Designing a minibinder against a bacterial PD-(D/E)XK endonuclease-like domain

This site on a bacterial PD-(D/E)XK endonuclease-like domain-containing protein posed a problem of mixed chemistry: a binder had to cover exposed nonpolar side chains while accommodating the acidic and basic groups around them. All structures and binding effects described here were computed, not measured.

Target sequence: MAPYKRRTRNLYNPASDKPFSLSRSRAARFLECPRCFYLDRRLGFDRPDMPGWSLNSAVDHLLKNEFDGWRRKKEPHPMMTRNGIDAVPLAHPDLRTWRDDFQKYVGASVLHQETNLVLTGSIDDLWINTAGEWHVVDYKSTSSETPPSLDGEYRSGYKTQVEWYQWVFRQMGHPVSDTAYFVFANGLRGYRHFFNRLEFEVTILAHEGNDTWVEPAIFAIKDCLESDTIPDVSPTCDYCAYRHEIGQATSD

Starting binder, a 91-residue minibinder and the initial baseline: DAFFFLKLALDGEEVDDDDDDDDDDYVEVFVDVSKNDDGEYVFTFTVYTSDGQKFEFTIKAPADGGSVFEKAKYYAKQVLAKVVEKLAEEQ

Structure prediction before any mutation:
């Protein structure tokens, strides 16, 4: 059996004065399960990952290109008009930095001074309304027979994602609307034949976000990272449940 | 005053750009930008390697109205070249 190799880099060190980088995805891991977060960021036990879905990346890329066309024209995308959205795609010199993944410049970032954590994340898009406020925009691709919805337990992660970015851009000093938008590309499965084509139906859903949970979560994350005690199991974490069952099954 | 955080591959390779891929081998660059009495930008770079080494650099540049972040990225590449030289000297 090959030994497991613990990650030794990018670990939180309580004795260090170095600002520690905390991505949106890692913060989400904390919200799901503090123990998994601690094992990963403090101890270097990362969970095995499945490869991402390359088709979702292609959809995101094409949506970015499409909205960039309307951004250059300084006009709303027709789907924004059809939904009564009084905004246009934002033209900003730093948008490529905050959104684009070709150069590793870390997306949007802000230092939270009191915790010495650098909060990061890459957005999909920003729109600007006639009041001069920015809307956080996130692209989602799915293939479901039911209409897209933000309701339900599975969808709470989508809401916290955009609320994290609302907070980050506000800390950077930008005027951010409480309204975030999701651009859902739903792959249509109801066709008889493939013909080298998957058709999508695109829907825009609005979310009135609340970012007041973000800063308390940042402090909770800092407390977790500073502790020498592994956090309690999360009652809903399948990874913790699996680790427990396998540990019992394989111990002598 | 402004603050920027950058992740850059030390050997010139691009790092995966999704926000859940921060376990790659890269350097972290912290950039503080201020303006001095002469109206120049003063960029202070603090560079951490993935194994915990720390380097500090200062670069002054004219305030010419361009994006401060684009200037920070431009100078960060020069700073990385100096980090590579210092690491080679330790060999």
């Amino acid at each position: 059996m090959a030994p497991y190799k613990r990650r030794t880099r990018n670990l939180y060190n309580p004795a260090s004065d170095k600002p520690f980088s905390l991505s949106r995805s890692r913060a989400a891991r904390f919200l799901e399960c503090p123990r998994c977060f601690y094992l990963d960021r403090r101890l270097g036990f990362d969970r095995p990952d499945m490869p991402g879905w390359s088709l979702n990346s292609a959809v995101d890329h094409l949506l970015k290109n499409e909205f960039d066309g309307w951004r250059r024209k300084k006009e709303p995308h027709p789907m924004m008009t059809r939904n009564g959205i009084d905004a246009v795609p934002l033209a900003h010199p730093d948008l490529r930095t905050w959104r684009d993944d070709f150069q590793k410049y870390v997306g949007a970032s802000v230092l939270h001074q009191e915790t010495n954590l650098v909060l990061t994340g890459s957005i999909d898009d920003l729109w600007i309304n006639t009041a001069g406020e920015w809307h956080v925009v996130d692209y989602k691709s799915t293939s479901s027979e039911t209409p897209p919805s933000l309701d339900g337990e599975y969808r709470s992660g989508y809401k916290t994602q955009v609320e994290w970015y609302q907070w980050v851009f506000r800390q950077m000093g930008h005027p951010v609307s409480d309204t975030a938008y999701f651009v859902f590309a739903n792959g249509l499965r109801g066709y008889r034949h493939f013909f080298n084509r998957l058709e999508f139906e695109v829907t825009i859903l609005a979310h009135e976000g609340n970012d007041t949970w973000v800063e308390p979560a940042i402090f909770a994350i800092k407390d977790c990272l500073e502790s020498d005690t592994i956090p309690d199991v999360s009652p809903t974490c399948d990874y913790c449940a699996y680790r427990h069952e396998i540990g019992q099954a394989t111990s002598d | 005053d402004a603050f920027f955080f950058l992740k850059l591959a030390l050997d010139g390779e691009e790092v995966d750009d999704d926000d859940d891929d921060d376990d790659d081998d890269y350097v972290e660059v912290f950039v503080d930008v201020s303006k001095n009495d002469d109206g120049e930008y003063v960029f202070t770079f603090t560079v951490y390697t993935s194994d915990g080494q720390k380097f500090e650099f200062t670069i002054k540049a004219p305030a010419d109205g361009g994006s401060v972040f684009e200037k920070a990225k431009y100078y960060a590449k020069q700073v990385l070249a100096k980090v590579v030289e210092k690491l080679a000297e330790e060999q």

The first variant, with leucine in place of Phe4 on the binder's first strand, was predicted to be beneficial and became the baseline. Phenylalanine had made no steady target contact, and leucine only grazed target Ser109. Binder Phe69 gained packing against target Trp98, so the benefit may have been indirect.

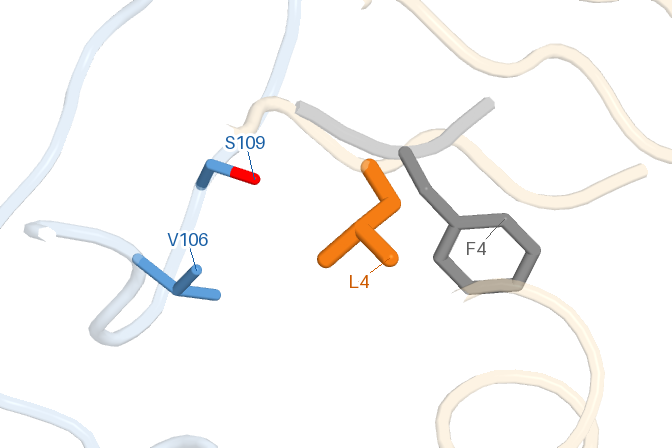
Leucine in place of Phe4 near target Val106 and Ser109, with the old side chain gray, the new one orange and target residues blue. Throughout, dashed lines are the polar contacts of just the one model drawn; only those that persist from model to model count as bonds in the text.

Glutamine in place of the binder's loop residue Asp21 was predicted to be neutral and was not kept. Aspartate had formed salt bridges with target Arg26 and Arg41 but lay near target Asp40 and Asp46. Glutamine merely brushed target Arg9, so lost attraction and relieved repulsion may have cancelled.

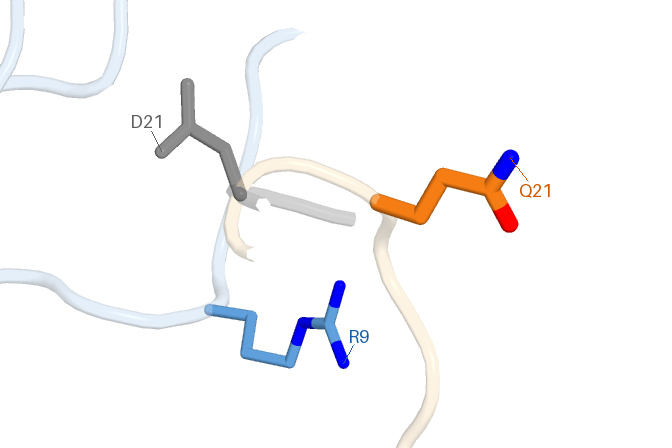
Glutamine in place of Asp21 near target Arg9, with the old binder overlaid on the new pose.

Arginine in place of Lys7, leucine in place of Asp17 and glutamate in place of Gly65 were together predicted to be beneficial, and all entered the baseline. Strand position 7 traded packing on target Tyr105 for a hydrogen bond to target Asn10. In the binder's loops, Leu17 packed on the tyrosine that aspartate had only skimmed, while position 65 still lacked steady contact. No mutation could be credited individually.

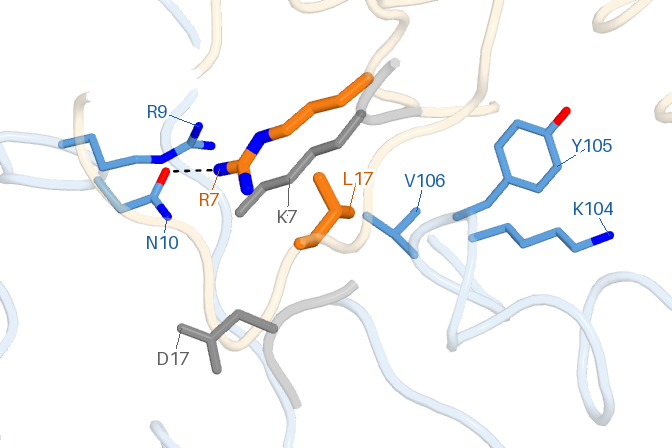
Arginine in place of Lys7 and leucine in place of Asp17, near target Asn10 and Tyr105.

On the binder's second strand, glutamine in place of Glu28 was predicted to be deleterious and was dropped. The salt bridge to target Lys18 became a hydrogen bond, the pose shifted, and binder Arg7 lost target Asn10. The negative charge probably helped position the binder.

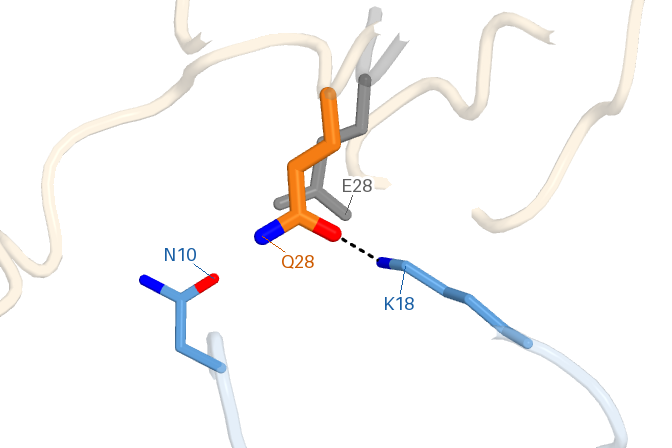
Glutamine in place of Glu28, with target Asn10 and Lys18.

Combining glutamate in place of Val15, asparagine in place of Lys54 and leucine in place of Lys73 was predicted to be strongly deleterious, leaving the baseline unchanged. Loop position 15 and strand position 54 made marginal contact at most. Helix position 73 exchanged a hydrogen bond to target Thr97 for packing on target Tyr105. The pose moved and contacts with target Arg9 and Asn10 were lost, though the mutation responsible was unclear.

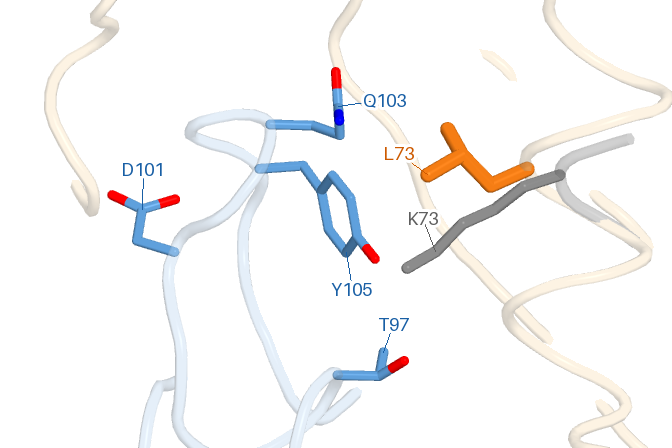
Leucine in place of Lys73, with target Thr97 and Tyr105.

Glutamine in place of Phe3, phenylalanine in place of Leu4 and alanine in place of Lys73 made a variant predicted to be strongly deleterious, and it was discarded. On the first strand, Phe3 had covered target Ser109, Val110, Leu111 and Val118 and formed a backbone hydrogen bond to Ser109, whereas polar glutamine hardly engaged the surface. That loss was a plausible cause, but position 4 also reversed an earlier gain, and Ala73 exchanged the bond to target Thr97 for packing on Tyr105.

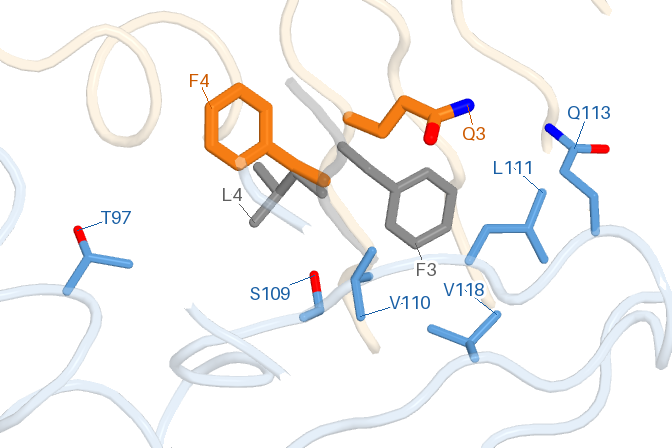
Glutamine in place of Phe3 and phenylalanine in place of Leu4, near target Ser109, Leu111 and Val118.

With lysine in place of Phe30, alanine in place of Ser67 and glutamine in place of Lys73, the effect was predicted to be severely deleterious, and the baseline stood. No reliable binding arrangement emerged. Strand residue Phe30 had rested against target Lys18, Pro19 and Val118, while loop residue Ser67 and helix residue Lys73 had hydrogen-bonded to target Asp94 and Thr97, respectively. Putting a positive charge beside Lys18 was one possible cause among several.

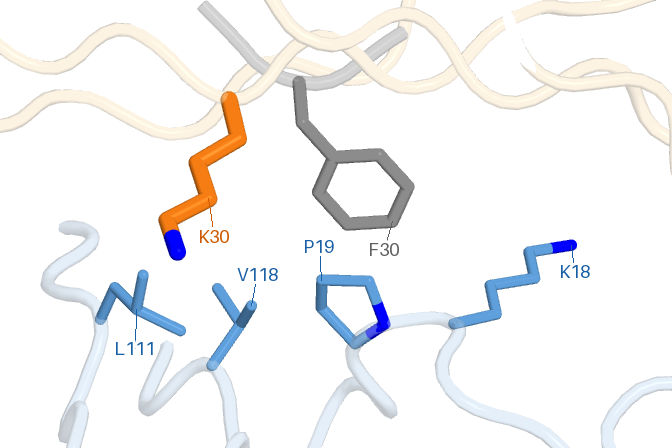
Lysine in place of Phe30, with target Lys18, Pro19 and Val118.

Lysine in place of Glu28 was predicted to be severely deleterious and was rejected. The binder could no longer be placed with confidence. Attraction to target Lys18 had presumably become repulsion, consistent with the smaller penalty for uncharged glutamine.

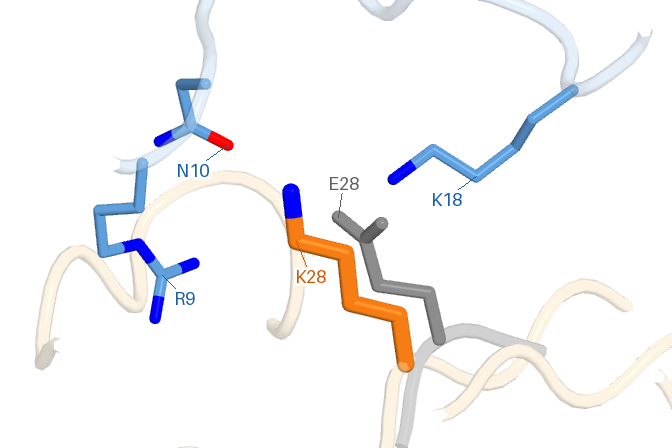
Lysine in place of Glu28 near target Lys18, with the variant overlaid on the earlier pose.

The variant with leucine in place of Tyr48, on the third strand, was predicted to be deleterious and was set aside. Tyrosine had packed against target Lys18 and Pro19, but leucine reached only the lysine, which binder Phe30 no longer contacted. A broad ring seemed to fill this space better.

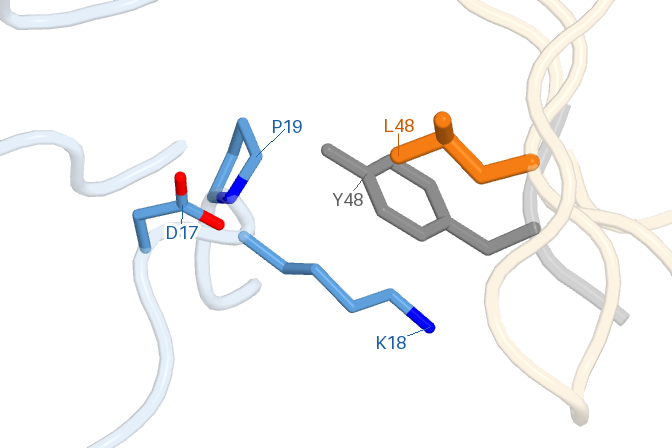
Leucine in place of Tyr48, with target Lys18 and Pro19.

Valine in place of Asp22, in the binder's acidic loop, was predicted to be strongly beneficial and was carried forward. Aspartate had hydrogen-bonded to target Thr8 and the Arg9 backbone; valine bonded to Arg9 through its own backbone. Elsewhere, binder Asp18 gained a salt bridge to target Arg26, and binder Leu4 packed on target Val106. Removing a charge from this crowded acidic run may have let the loop settle differently.

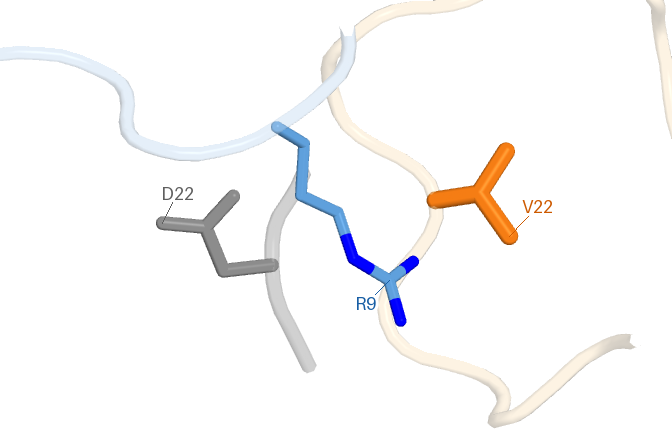
Valine in place of Asp22 near target Arg9, with the old binder overlaid on the new pose.

Proline in place of Leu17, glutamate in place of Asp24 and isoleucine in place of Lys73 were jointly predicted to be beneficial, giving a new baseline. Position 17 left target Val106 and Thr120 to pack on Tyr105 and form a backbone hydrogen bond to Asn10. Loop position 24 lost its backbone bond to target Arg9. Ile73 packed on target Gln103 and Val106, removing a positive charge near target Lys104. Loop stiffening or reduced repulsion could have helped, but neither was isolated.

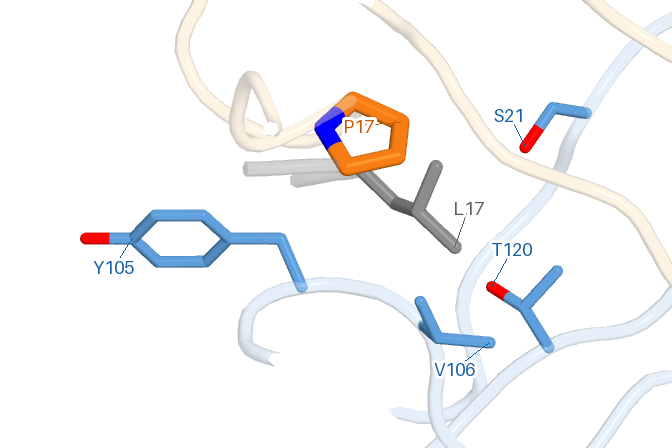
Proline in place of Leu17, with target Tyr105, Val106 and Thr120.

In the binder's helix, glycine in place of Phe69 was predicted to be neutral and was not adopted. Packing on target Asp94, Thr97 and Trp98 gave way to a backbone hydrogen bond to Asp94. Despite its contacts, the ring appeared dispensable.

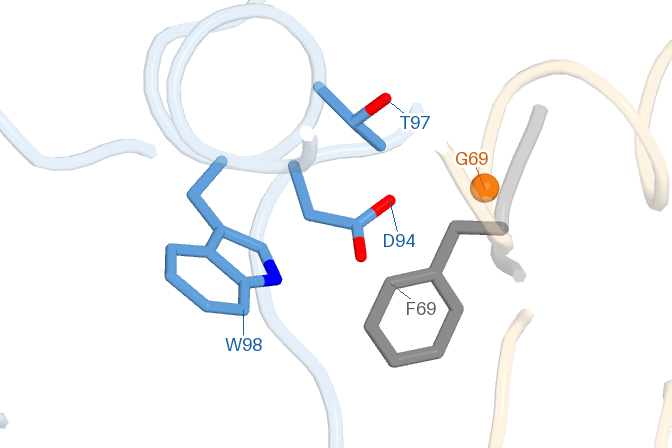
Glycine in place of Phe69, with target Asp94, Thr97 and Trp98.

Proline in place of Phe5, on the first strand, was predicted to be strongly deleterious and was not retained. Proline still touched target Val118 but lost the packing on target Ser21 and the backbone hydrogen bond to target Ser109. Lacking an amide hydrogen and fitting strands poorly, it may have disturbed backbone pairing as well as removing the aromatic ring.

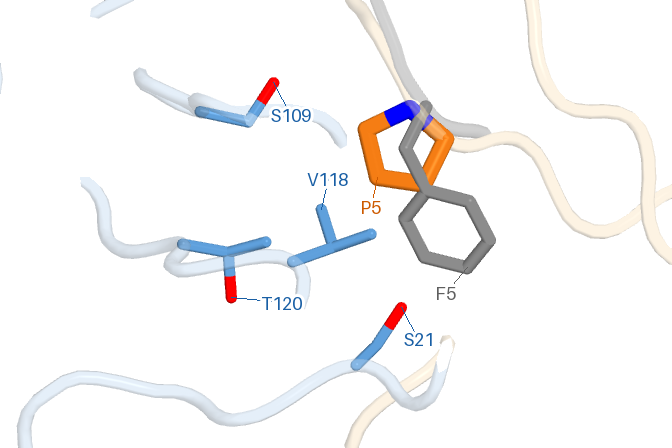
Proline in place of Phe5, with target Ser21, Ser109 and Val118.

Arginine in place of Glu14, aspartate in place of Glu65 and isoleucine in place of Phe69 were collectively predicted to be neutral, so the baseline remained. Loop residue Arg14 turned glancing contacts into hydrogen bonds with target Gln103 and the Lys104 backbone. Position 65 still just grazed target Pro93, and Ile69 preserved the phenylalanine's packing while adding a backbone bond to target Asp94. The contacts did not explain why no gain followed.

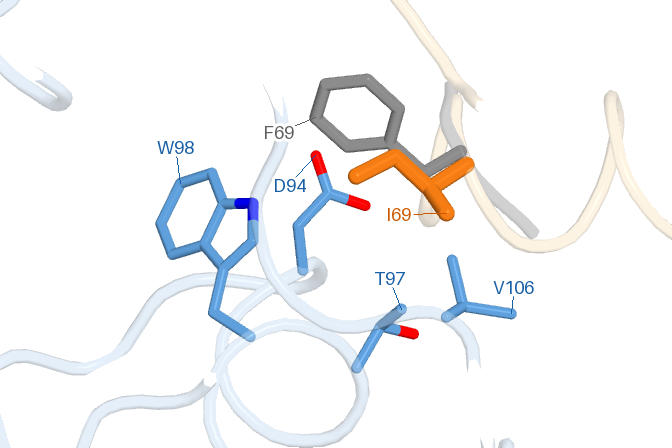
Isoleucine in place of Phe69, with target Asp94, Thr97 and Trp98.

The best design carried Leu4, Arg7, Pro17, Val22, Glu24, Glu65 and Ile73. It had a confidently modelled interface and was predicted to bind far better than the starting binder.

Final sequence: DAFLFLRLALDGEEVDPDDDDVDEDYVEVFVDVSKNDDGEYVFTFTVYTSDGQKFEFTIKAPADEGSVFEKAIYYAKQVLAKVVEKLAEEQ

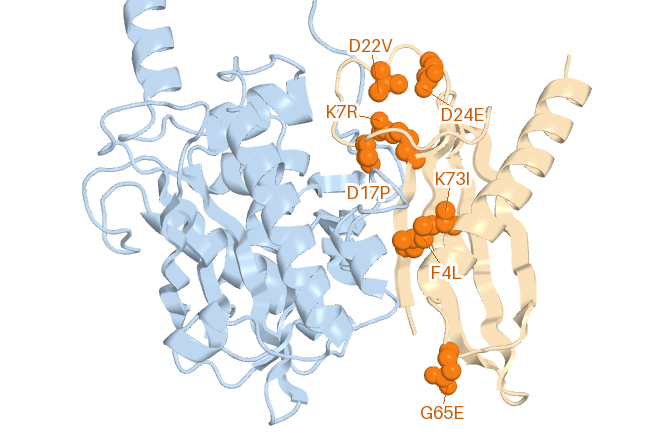
The final complex, with the target pale blue, the binder pale orange and side chains differing from the start as orange spheres.

Overall, the predictions favored an acid at binder position 28 facing target Lys18, an aromatic ring at 48 against target Lys18 and Pro19, and phenylalanine at 5 with its backbone bonded to target Ser109. Phe3 and Phe30 also covered the nonpolar patch around target Val118, although they were changed only in combinations. Leucine was preferred at 4 and valine at 22, with binder Asp18 and Asp20 meeting target arginines in the final model. Arg7, Pro17 and Ile73 had support only as parts of groups, while position 69 tolerated considerable change.

The predictions argued against neutralizing or reversing the charge at 28, introducing proline at 5, shrinking Tyr48 to leucine and, less certainly, placing polar side chains at 3 or 30.